# Mutating a helical minibinder against a Streptomyces M23 peptidase

The target was a Peptidase M23 from an unclassified Streptomyces, possibly just one domain of that protein.

Target sequence: MTITKRATTRAGVLMATAAMALGGLATHAEARSANISSWNSKSDCNADSPYTFCLYYSPNAKNAPFRSKATKIGDLGTKKFTGSKPGGGQKVRNNAASAQNGTGCNVGIWYSPQYRGDSNWLAPLKGGNLTSWMRNNEASIAISDHTRCPGIGH

Starting binder: MSEILKKLLKKAEKVKDEKLRKEIKKEAKKLFKLVKELAKEAGYSEKEAKEIAEEAVEEVVEVKNPKKALDLIYYFKKQAKLAIKALKAQ

Modelled complex:
């Protein structure tokens, strides 16, 4: 009952029906894919920030962040969490628990480098916790392409 | 015209880039119509369909960066078109 505004607008529900149908057509038969959009992006990666996406050491966008302005990162092993909170200074690859999408575009997070394998997805300006099979296993992240979004082609 | 749509169009008037300003205004109107059509396809009344379309436009109003707002408009339009297609296939 406390989530009505964020997840349950009638517009949001109606449009989400199509996302389920599209998701079933867009994935490889072997790879798992999940929409992890759970809250509106805030703080580091909200609509007003300069960042495209952020990854966090802990669930719920907590502890050390990695904030990016890139449209795609094919190997998160080259990136480190920042700051003094738990996780700071550690490699991002295989070490994130949550993420936020700061763009008006879809964002994908992949198990393998170069945008391959299992994936988690964030709708525009949404944040979420990585699934159990992606948490601490993520290797790449990118803005997903539609007609106007910079990023990888799909 | 919806008051929320008027609000977005007035906000778009402040965008200095002429091409971006015109595109936001044009695409915002298309978004409103498309979400209203989706709601009607889903069985909502005319009044409810207007309110549902206003919810989508209000989310765009909340986005201060005009380029991100336009990207969100295109995303919602794509989702609405797919949803209409799915409902018509039932």
């Amino acid at each position: 009952m406390t989530i009505t505004k964020r997840a349950t607008t009638r517009a949001g529900v109606l449009m989400a029906t199509a996302a389920m149908a599209l998701g079933g057509l867009a994935t490889h038969a072997e790879a798992r894919s999940a929409n992890i959009s759970s809250w509106n992006s805030k703080s580091d990666c909200n609509a007003d920030s300069p960042y495209t996406f952020c990854l966090y050491y802990s669930p719920n966008a907590k502890n050390a962040p990695f904030r990016s302005k890139a449209t795609k990162i094919g190997d998160l092993g080259t990136k480190k969490f920042t700051g003094s909170k738990p996780g700071g200074g550690q490699k991002v690859r295989n070490n994130a628990a949550s993420a936020q999408n700061g763009t008006g575009c879809n964002v994908g997070i992949w198990y393998s480098p170069q945008y391959r394998g299992d994936s988690n997805w964030l709708a525009p300006l949404k944040g979420g916790n990585l699934t159990s099979w992606m948490r601490n296993n993520e290797a790449s992240i990118a803005i997903s392409d539609h007609t106007r979004c910079p990023g990888i082609g799909h | 015209m919806s008051e929320i749509l008027k609000k977005l169009l007035k906000k778009a008037e402040k965008v200095k880039d002429e091409k971006l300003r015109k595109e936001i205004k044009k695409e915002a109107k298309k978004l409103f119509k498309l979400v209203k059509e989706l709601a009607k396809e889903a069985g909502y009344s005319e009044k409810e369909a207007k309110e549902i379309a206003e919810e989508a436009v209000e989310e765009v109003v909340e986005v201060k960066n005009p380029k991100k707002a336009l990207d969100l408009i295109y995303y919602f339009k794509k989702q609405a078109k797919l949803a209409i297609k799915a409902l018509k296939a039932q």

The starting design, a helical minibinder of 90 residues, had no reliably modelled position on the target. All structures here were computed, and each effect on binding reflects how a prediction judged the interface, not a measurement. Each mutant was built from and compared with the template, meaning the best design so far.

## Binder helices 2 to 4 and a connecting loop

Ile52Asp, in helix 3, was expected to give a weaker binder. It exchanged a hydrophobic side chain for a short acid, but neither version could be placed with confidence, so no contact explained the difference.

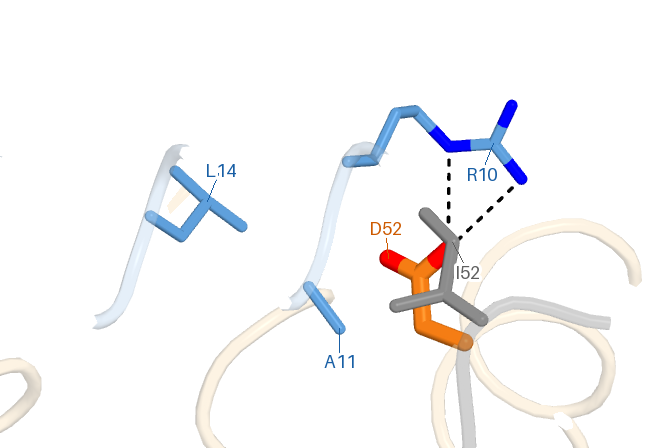
Ile52Asp near target Arg10, Ala11 and Leu14, with the old side chain gray, the new one orange and target residues blue. Only one of the repeated predictions is pictured each time, with dashes for its possible hydrogen bonds; the text follows the consensus of the predictions, so the two can differ.

Glu23Arg with Leu38Met, both in helix 2, lowered predicted affinity. One reversed a charge and the other made a hydrophobic side chain more flexible. The binder's placement remained uncertain.

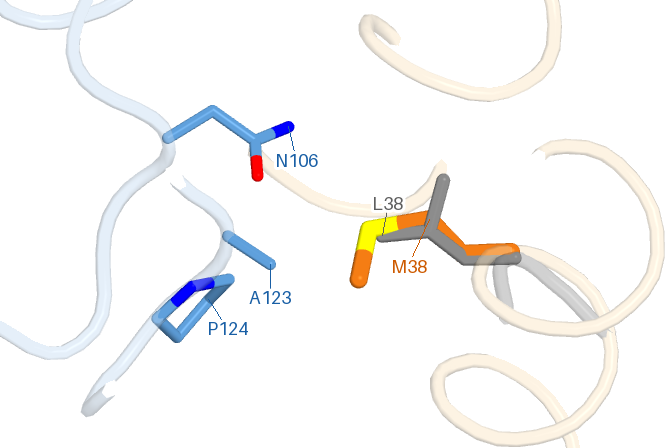
Leu38Met near target Asn106, Ala123 and Pro124, with the old binder laid onto the new pose.

For Tyr44Phe in a loop, plus Lys68Arg and Leu70Phe in helix 4, the predicted effect was negative. Removing a hydroxyl, keeping a positive charge and adding an aromatic ring left the binder without a settled site.

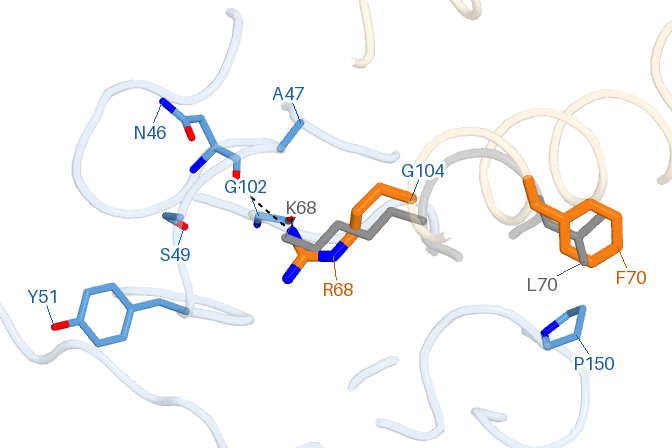
Lys68Arg and Leu70Phe near target Ala47, Tyr51, Gly104 and Pro150.

Tyr44His with Leu72Phe was also predicted to bind more weakly. The smaller, more polar ring in the loop and the bulkier residue in helix 4 yielded no dependable contacts to interpret.

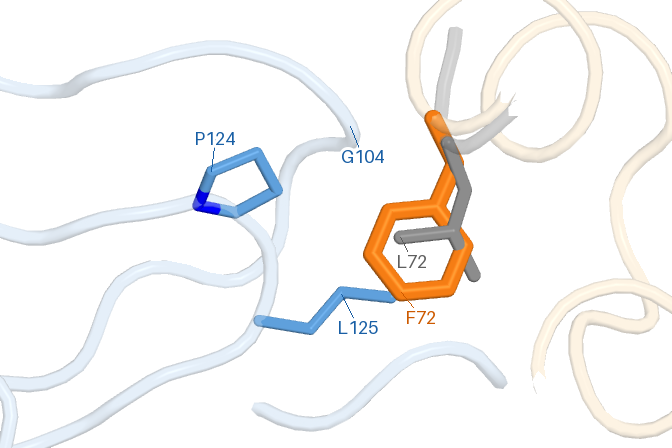
Leu72Phe near target Gly104, Pro124 and Leu125.

Lys68Val raised predicted affinity and became the template. The binder now had a credible placement, with Val68 of helix 4 nestled against target Ala47 and Leu125. This nonpolar patch probably suited a compact hydrophobic residue better than a long, charged one.

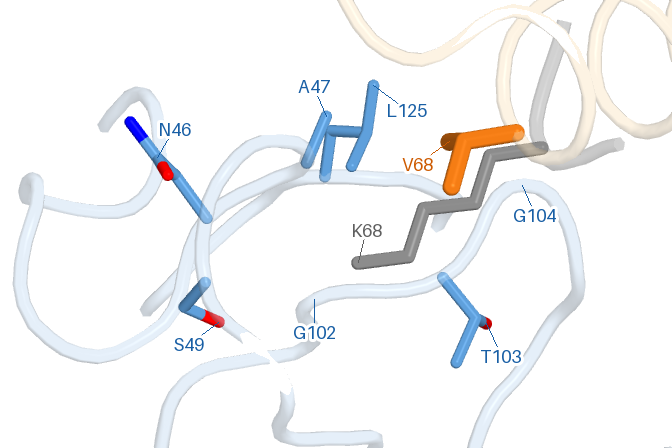
Lys68Val among target Ala47, Thr103, Gly104 and Leu125.

## The face of helix 4

Leu70Tyr, Tyr75Asn and Leu82Trp together had a strongly negative predicted effect. In the template, Leu70 had rested on target Arg148, Tyr75 on target Pro124 and His146, and Leu82 on target Leu22. The mutant could no longer be placed reliably. Losing the ring at 75 or crowding either leucine site could have been responsible.

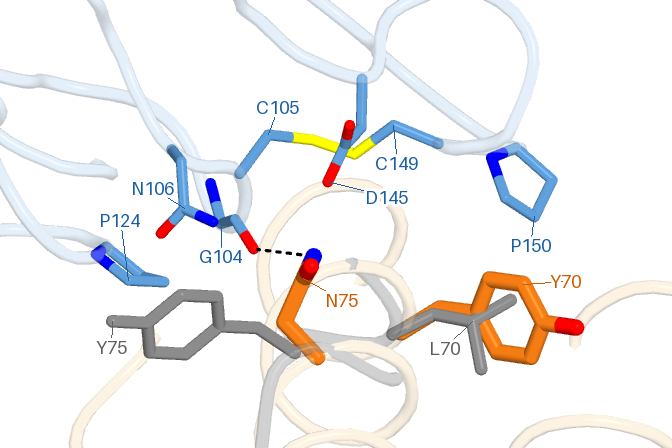
Tyr75Asn and Leu70Tyr near target Asn106, Pro124, Cys149 and Pro150.

Lys78Glu left predicted affinity about level, and the template stayed. Lys78 had only grazed target His146, and the glutamate found no lasting partner. Binder Leu70 and Leu82 also came away from target Arg148 and Leu22, which suggested that those contacts were not essential here.

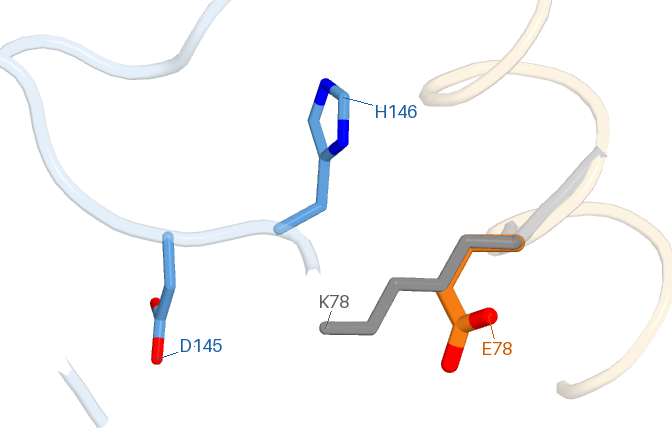
Lys78Glu beside target Asp145 and His146.

## Helix 3 and the target's N-terminal segment

The predicted effect of Ile52Leu was neutral, and it was not kept. Ile52 had lain against target Arg10, Ala11 and Leu14, whereas the leucine met only Arg10 and Ala11. Binder Tyr44 lost touch with target Leu14 too, so the position seemed to tolerate a change of shape and some lost packing.

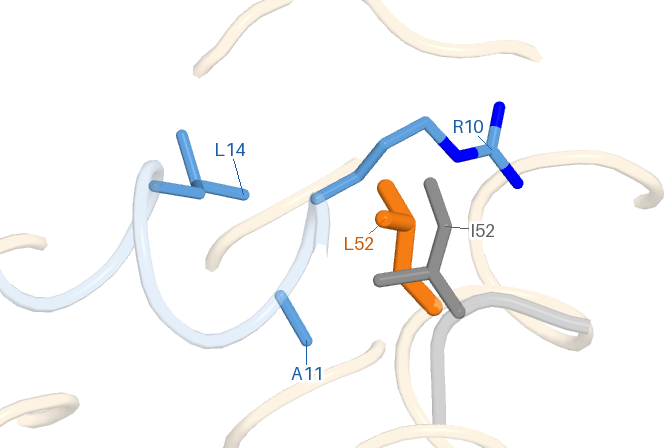
Ile52Leu beside target Arg10, Ala11 and Leu14.

With Glu59Asp, predicted affinity fell. Glu59 had merely brushed target Thr9, while the shorter aspartate formed a salt bridge with target Arg6, as did binder Glu58. These gains did not explain the outcome, and they showed that new charge pairs need not improve a prediction.

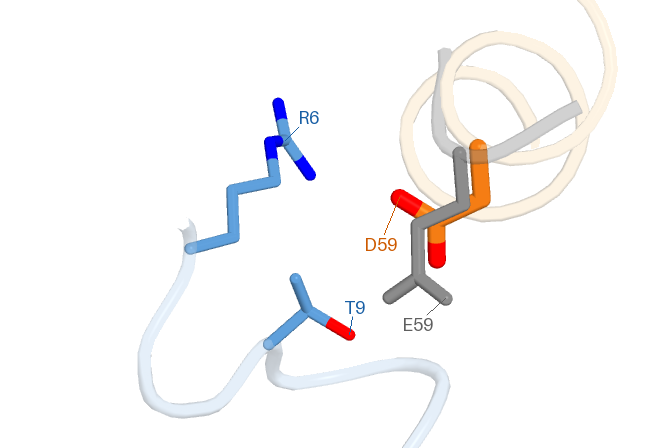
Glu59Asp near target Arg6 and Thr9.

## Around target Gly104 and Arg148

Leu70Ile with Asp71Gln was expected to be a stronger binder and became the template. Position 70 stayed against target Arg148. Asp71 had touched target Gly104 and Cys105 and formed a salt bridge with Arg148. Gln71 traded that bridge for hydrogen bonds to the backbones of Gly104 and Arg148, and lay against both residues, Cys105 and Cys149.

Binder Tyr74 also reached target Thr147, while binder Ala86 left target Leu22. A longer, neutral amide, able to donate hydrogen bonds, plausibly suited this exposed backbone, although neither mutation was tested alone.

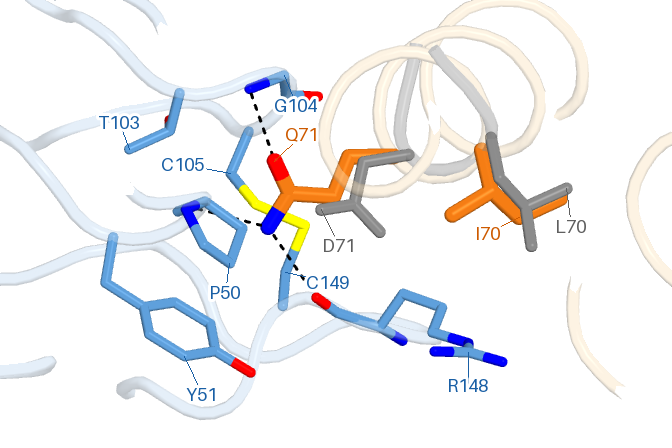
Asp71Gln and Leu70Ile near target Gly104, Cys105, Arg148 and Cys149.

Predicted affinity dropped sharply with Asn65Thr and Gln71Glu. Thr65, in the loop before helix 4, preserved the asparagine's hydrogen bond to the backbone of target Ala47. Glu71 kept its contacts with target Gly104 and Cys105 but lost Arg148 and Cys149. Position 71 was the likelier cause, since a carboxylate has glutamine's reach without its hydrogen bond donor.

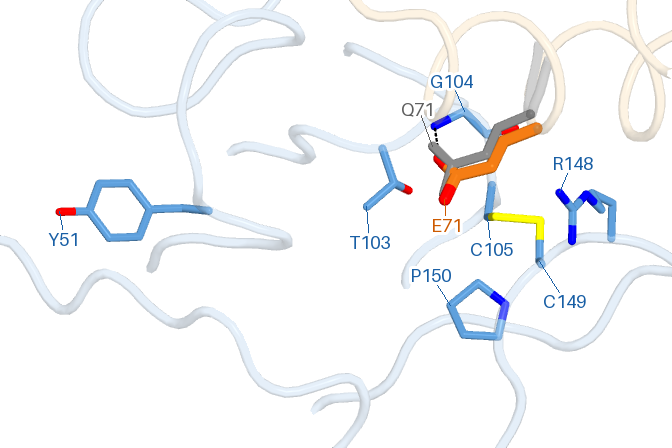
Gln71Glu near target Gly104, Cys105, Arg148 and Cys149.

Glu51Asp, Ala56Val and Gln71Asn gave a weaker predicted binder. In helix 3, shortening Glu51 reduced its salt bridge with target Arg10 to a glancing contact, while Val56 pressed more fully on target Met15 than alanine had. Asn71 retained glutamine's packing but neither backbone hydrogen bond. The amide may have been too short, though the lost salt bridge could also have mattered.

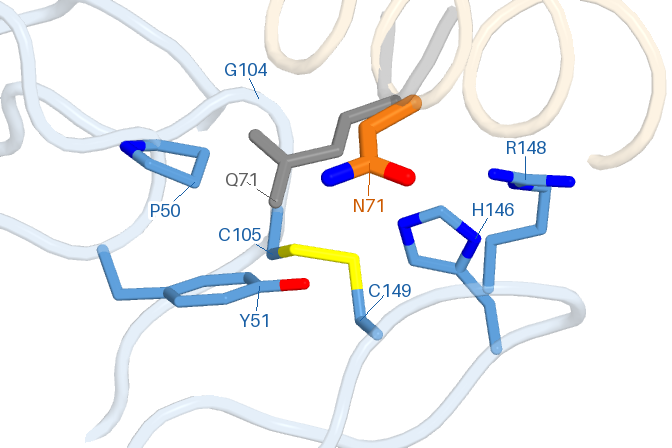
Gln71Asn near target Gly104, Cys105, Arg148 and Cys149.

Glu23Tyr alone had a negative predicted effect. The helix 2 glutamate had formed a salt bridge with target Arg148, whereas the tyrosine leaned on target Pro150. Binder Ile70 and Gln71 also left Arg148 and, along with Tyr74, picked up Pro150. The acid probably helped hold the arginine where helix 4 could use it.

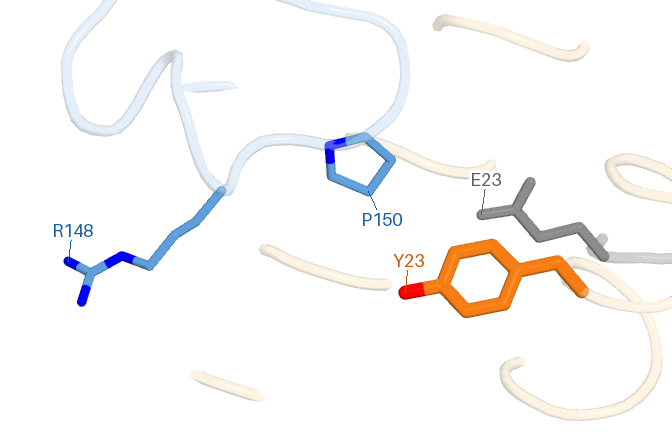
Glu23Tyr near target Arg148 and Pro150.

Glu51Tyr, Ile70Asn and Gln71Met were expected to weaken binding greatly. They removed the acid paired with target Arg10, the hydrophobic residue against target Arg148, and the amide bonded to the target backbone. The binder's position became uncertain, and no single mutation could be blamed.

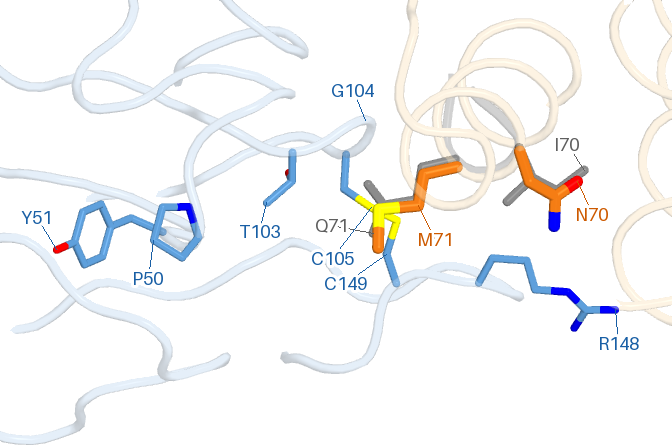
Gln71Met and Ile70Asn near target Gly104, Cys105, Arg148 and Cys149.

## Helices 3 and 4 along the target's N-terminal helix

For Glu59Ser with Ala86Leu, predicted affinity fell steeply. Glu59 had lain against target Arg6 in this template, and serine made no persistent contact. Leu86 reached target Ala19, where alanine had lacked a steady partner. Either lost reach at 59 or added bulk at 86 may have hurt, but the contacts hardly accounted for so large a drop.

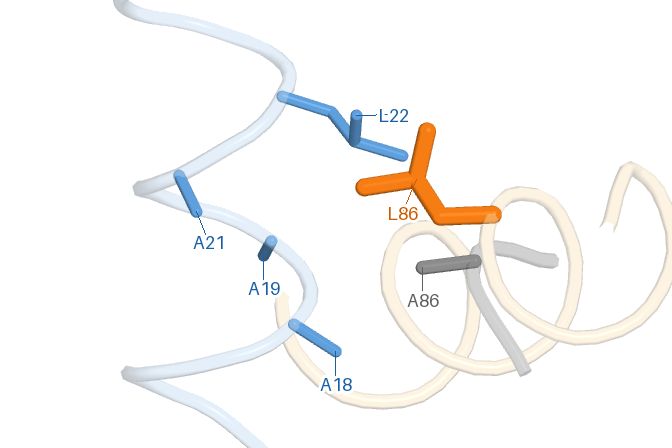
Ala86Leu near target Ala18, Ala19, Ala21 and Leu22.

Tyr75His with Lys78Ser gave a much weaker predicted binder, with no trustworthy placement. Tyr75 had covered target Pro124, while Lys78 had only skimmed target His146. Because Lys78Glu had been tolerated earlier, suspicion fell on the tyrosine, whose broad ring likely matched the proline better than a small, polar ring did.

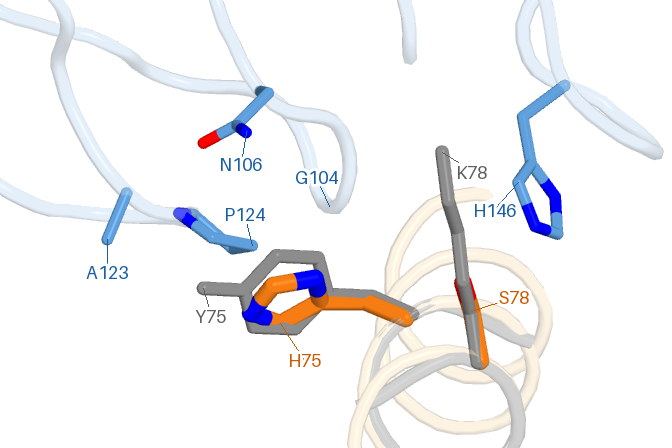
Tyr75His and Lys78Ser near target Asn106, Pro124 and His146, with the mutant laid onto the earlier design's pose.

The predicted effect of Ile52Asp, Val61Tyr and Phe76Tyr was positive, and all three were kept. Asp52 gave up isoleucine's contact with target Leu14, stayed against target Arg10 and Ala11, and added a salt bridge with Arg10. Position 61 had no regular target contact before or after. Tyr76 only grazed target Met15, on which phenylalanine had rested, and binder Glu55 lost its hydrogen bonds to the backbones of target Arg10 and Ala11.

The salt bridge was a plausible source of the gain, though it was not isolated. Ile52Asp had lowered predicted affinity in the starting design, so any benefit seemed to depend on its companion mutations or on a binder already seated beside the arginine.

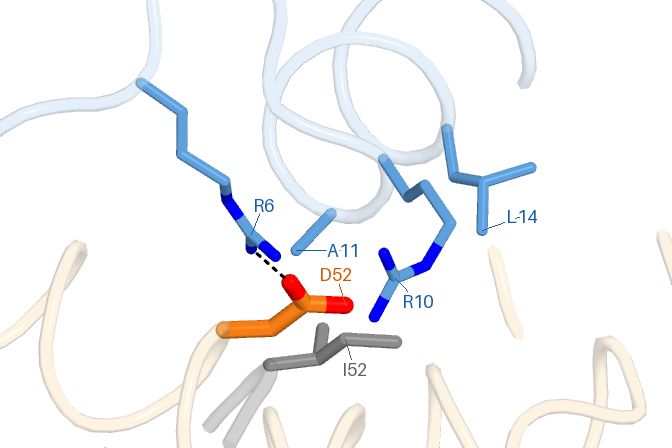
Ile52Asp near target Arg6, Arg10, Ala11 and Leu14.

## What the target favored

That last mutant was the best overall, carrying Ile52Asp, Val61Tyr, Lys68Val, Leu70Ile, Asp71Gln and Phe76Tyr. Its interface was modelled with confidence, and it was expected to be a far stronger binder than the start.

Final binder: MSEILKKLLKKAEKVKDEKLRKEIKKEAKKLFKLVKELAKEAGYSEKEAKEDAEEAVEEVYEVKNPKVAIQLIYYYKKQAKLAIKALKAQ

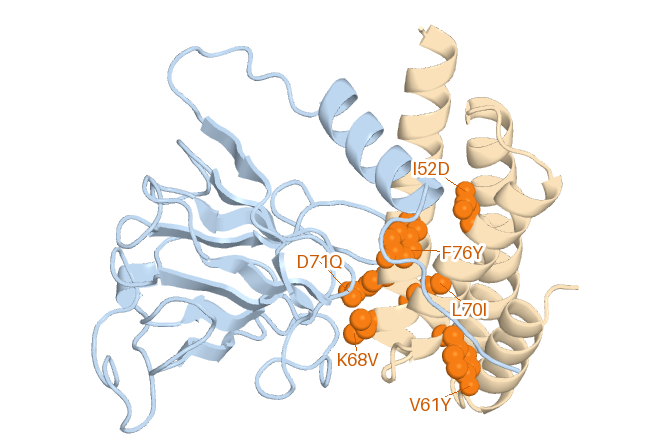
The final complex, with the target pale blue, the binder pale orange and side chains that differ from the start as orange spheres.

The predictions favored an interface centred on helix 4. Position 68 called for a compact hydrophobic residue, with valine meeting target Ala47, Pro50, Thr103 and Leu125. Position 71 appeared to need glutamine's length and amide, which finally bonded to the backbones of target Pro50, Gly104 and Arg148. Nearby, Ile70 and Tyr74 rested on target Arg148, and Tyr75 covered target Asn106 and Pro124.

Acids suited the target's arginines at particular places: Glu23 paired with Arg148, Asp52 with Arg10, and Glu51, in the final model, with Arg6. Binder Leu38, Ala42, Ala80, Leu82 and Ala86 supplied nonpolar contact along the target helix from Leu14 to Leu22.

The predictions argued against a long positive side chain at 68, replacing Glu23 and shortening Glu59. Less directly, because those mutations came in groups, they disfavored exchanging Gln71 for an acid, a shorter amide or methionine, and giving up the tyrosine at 75.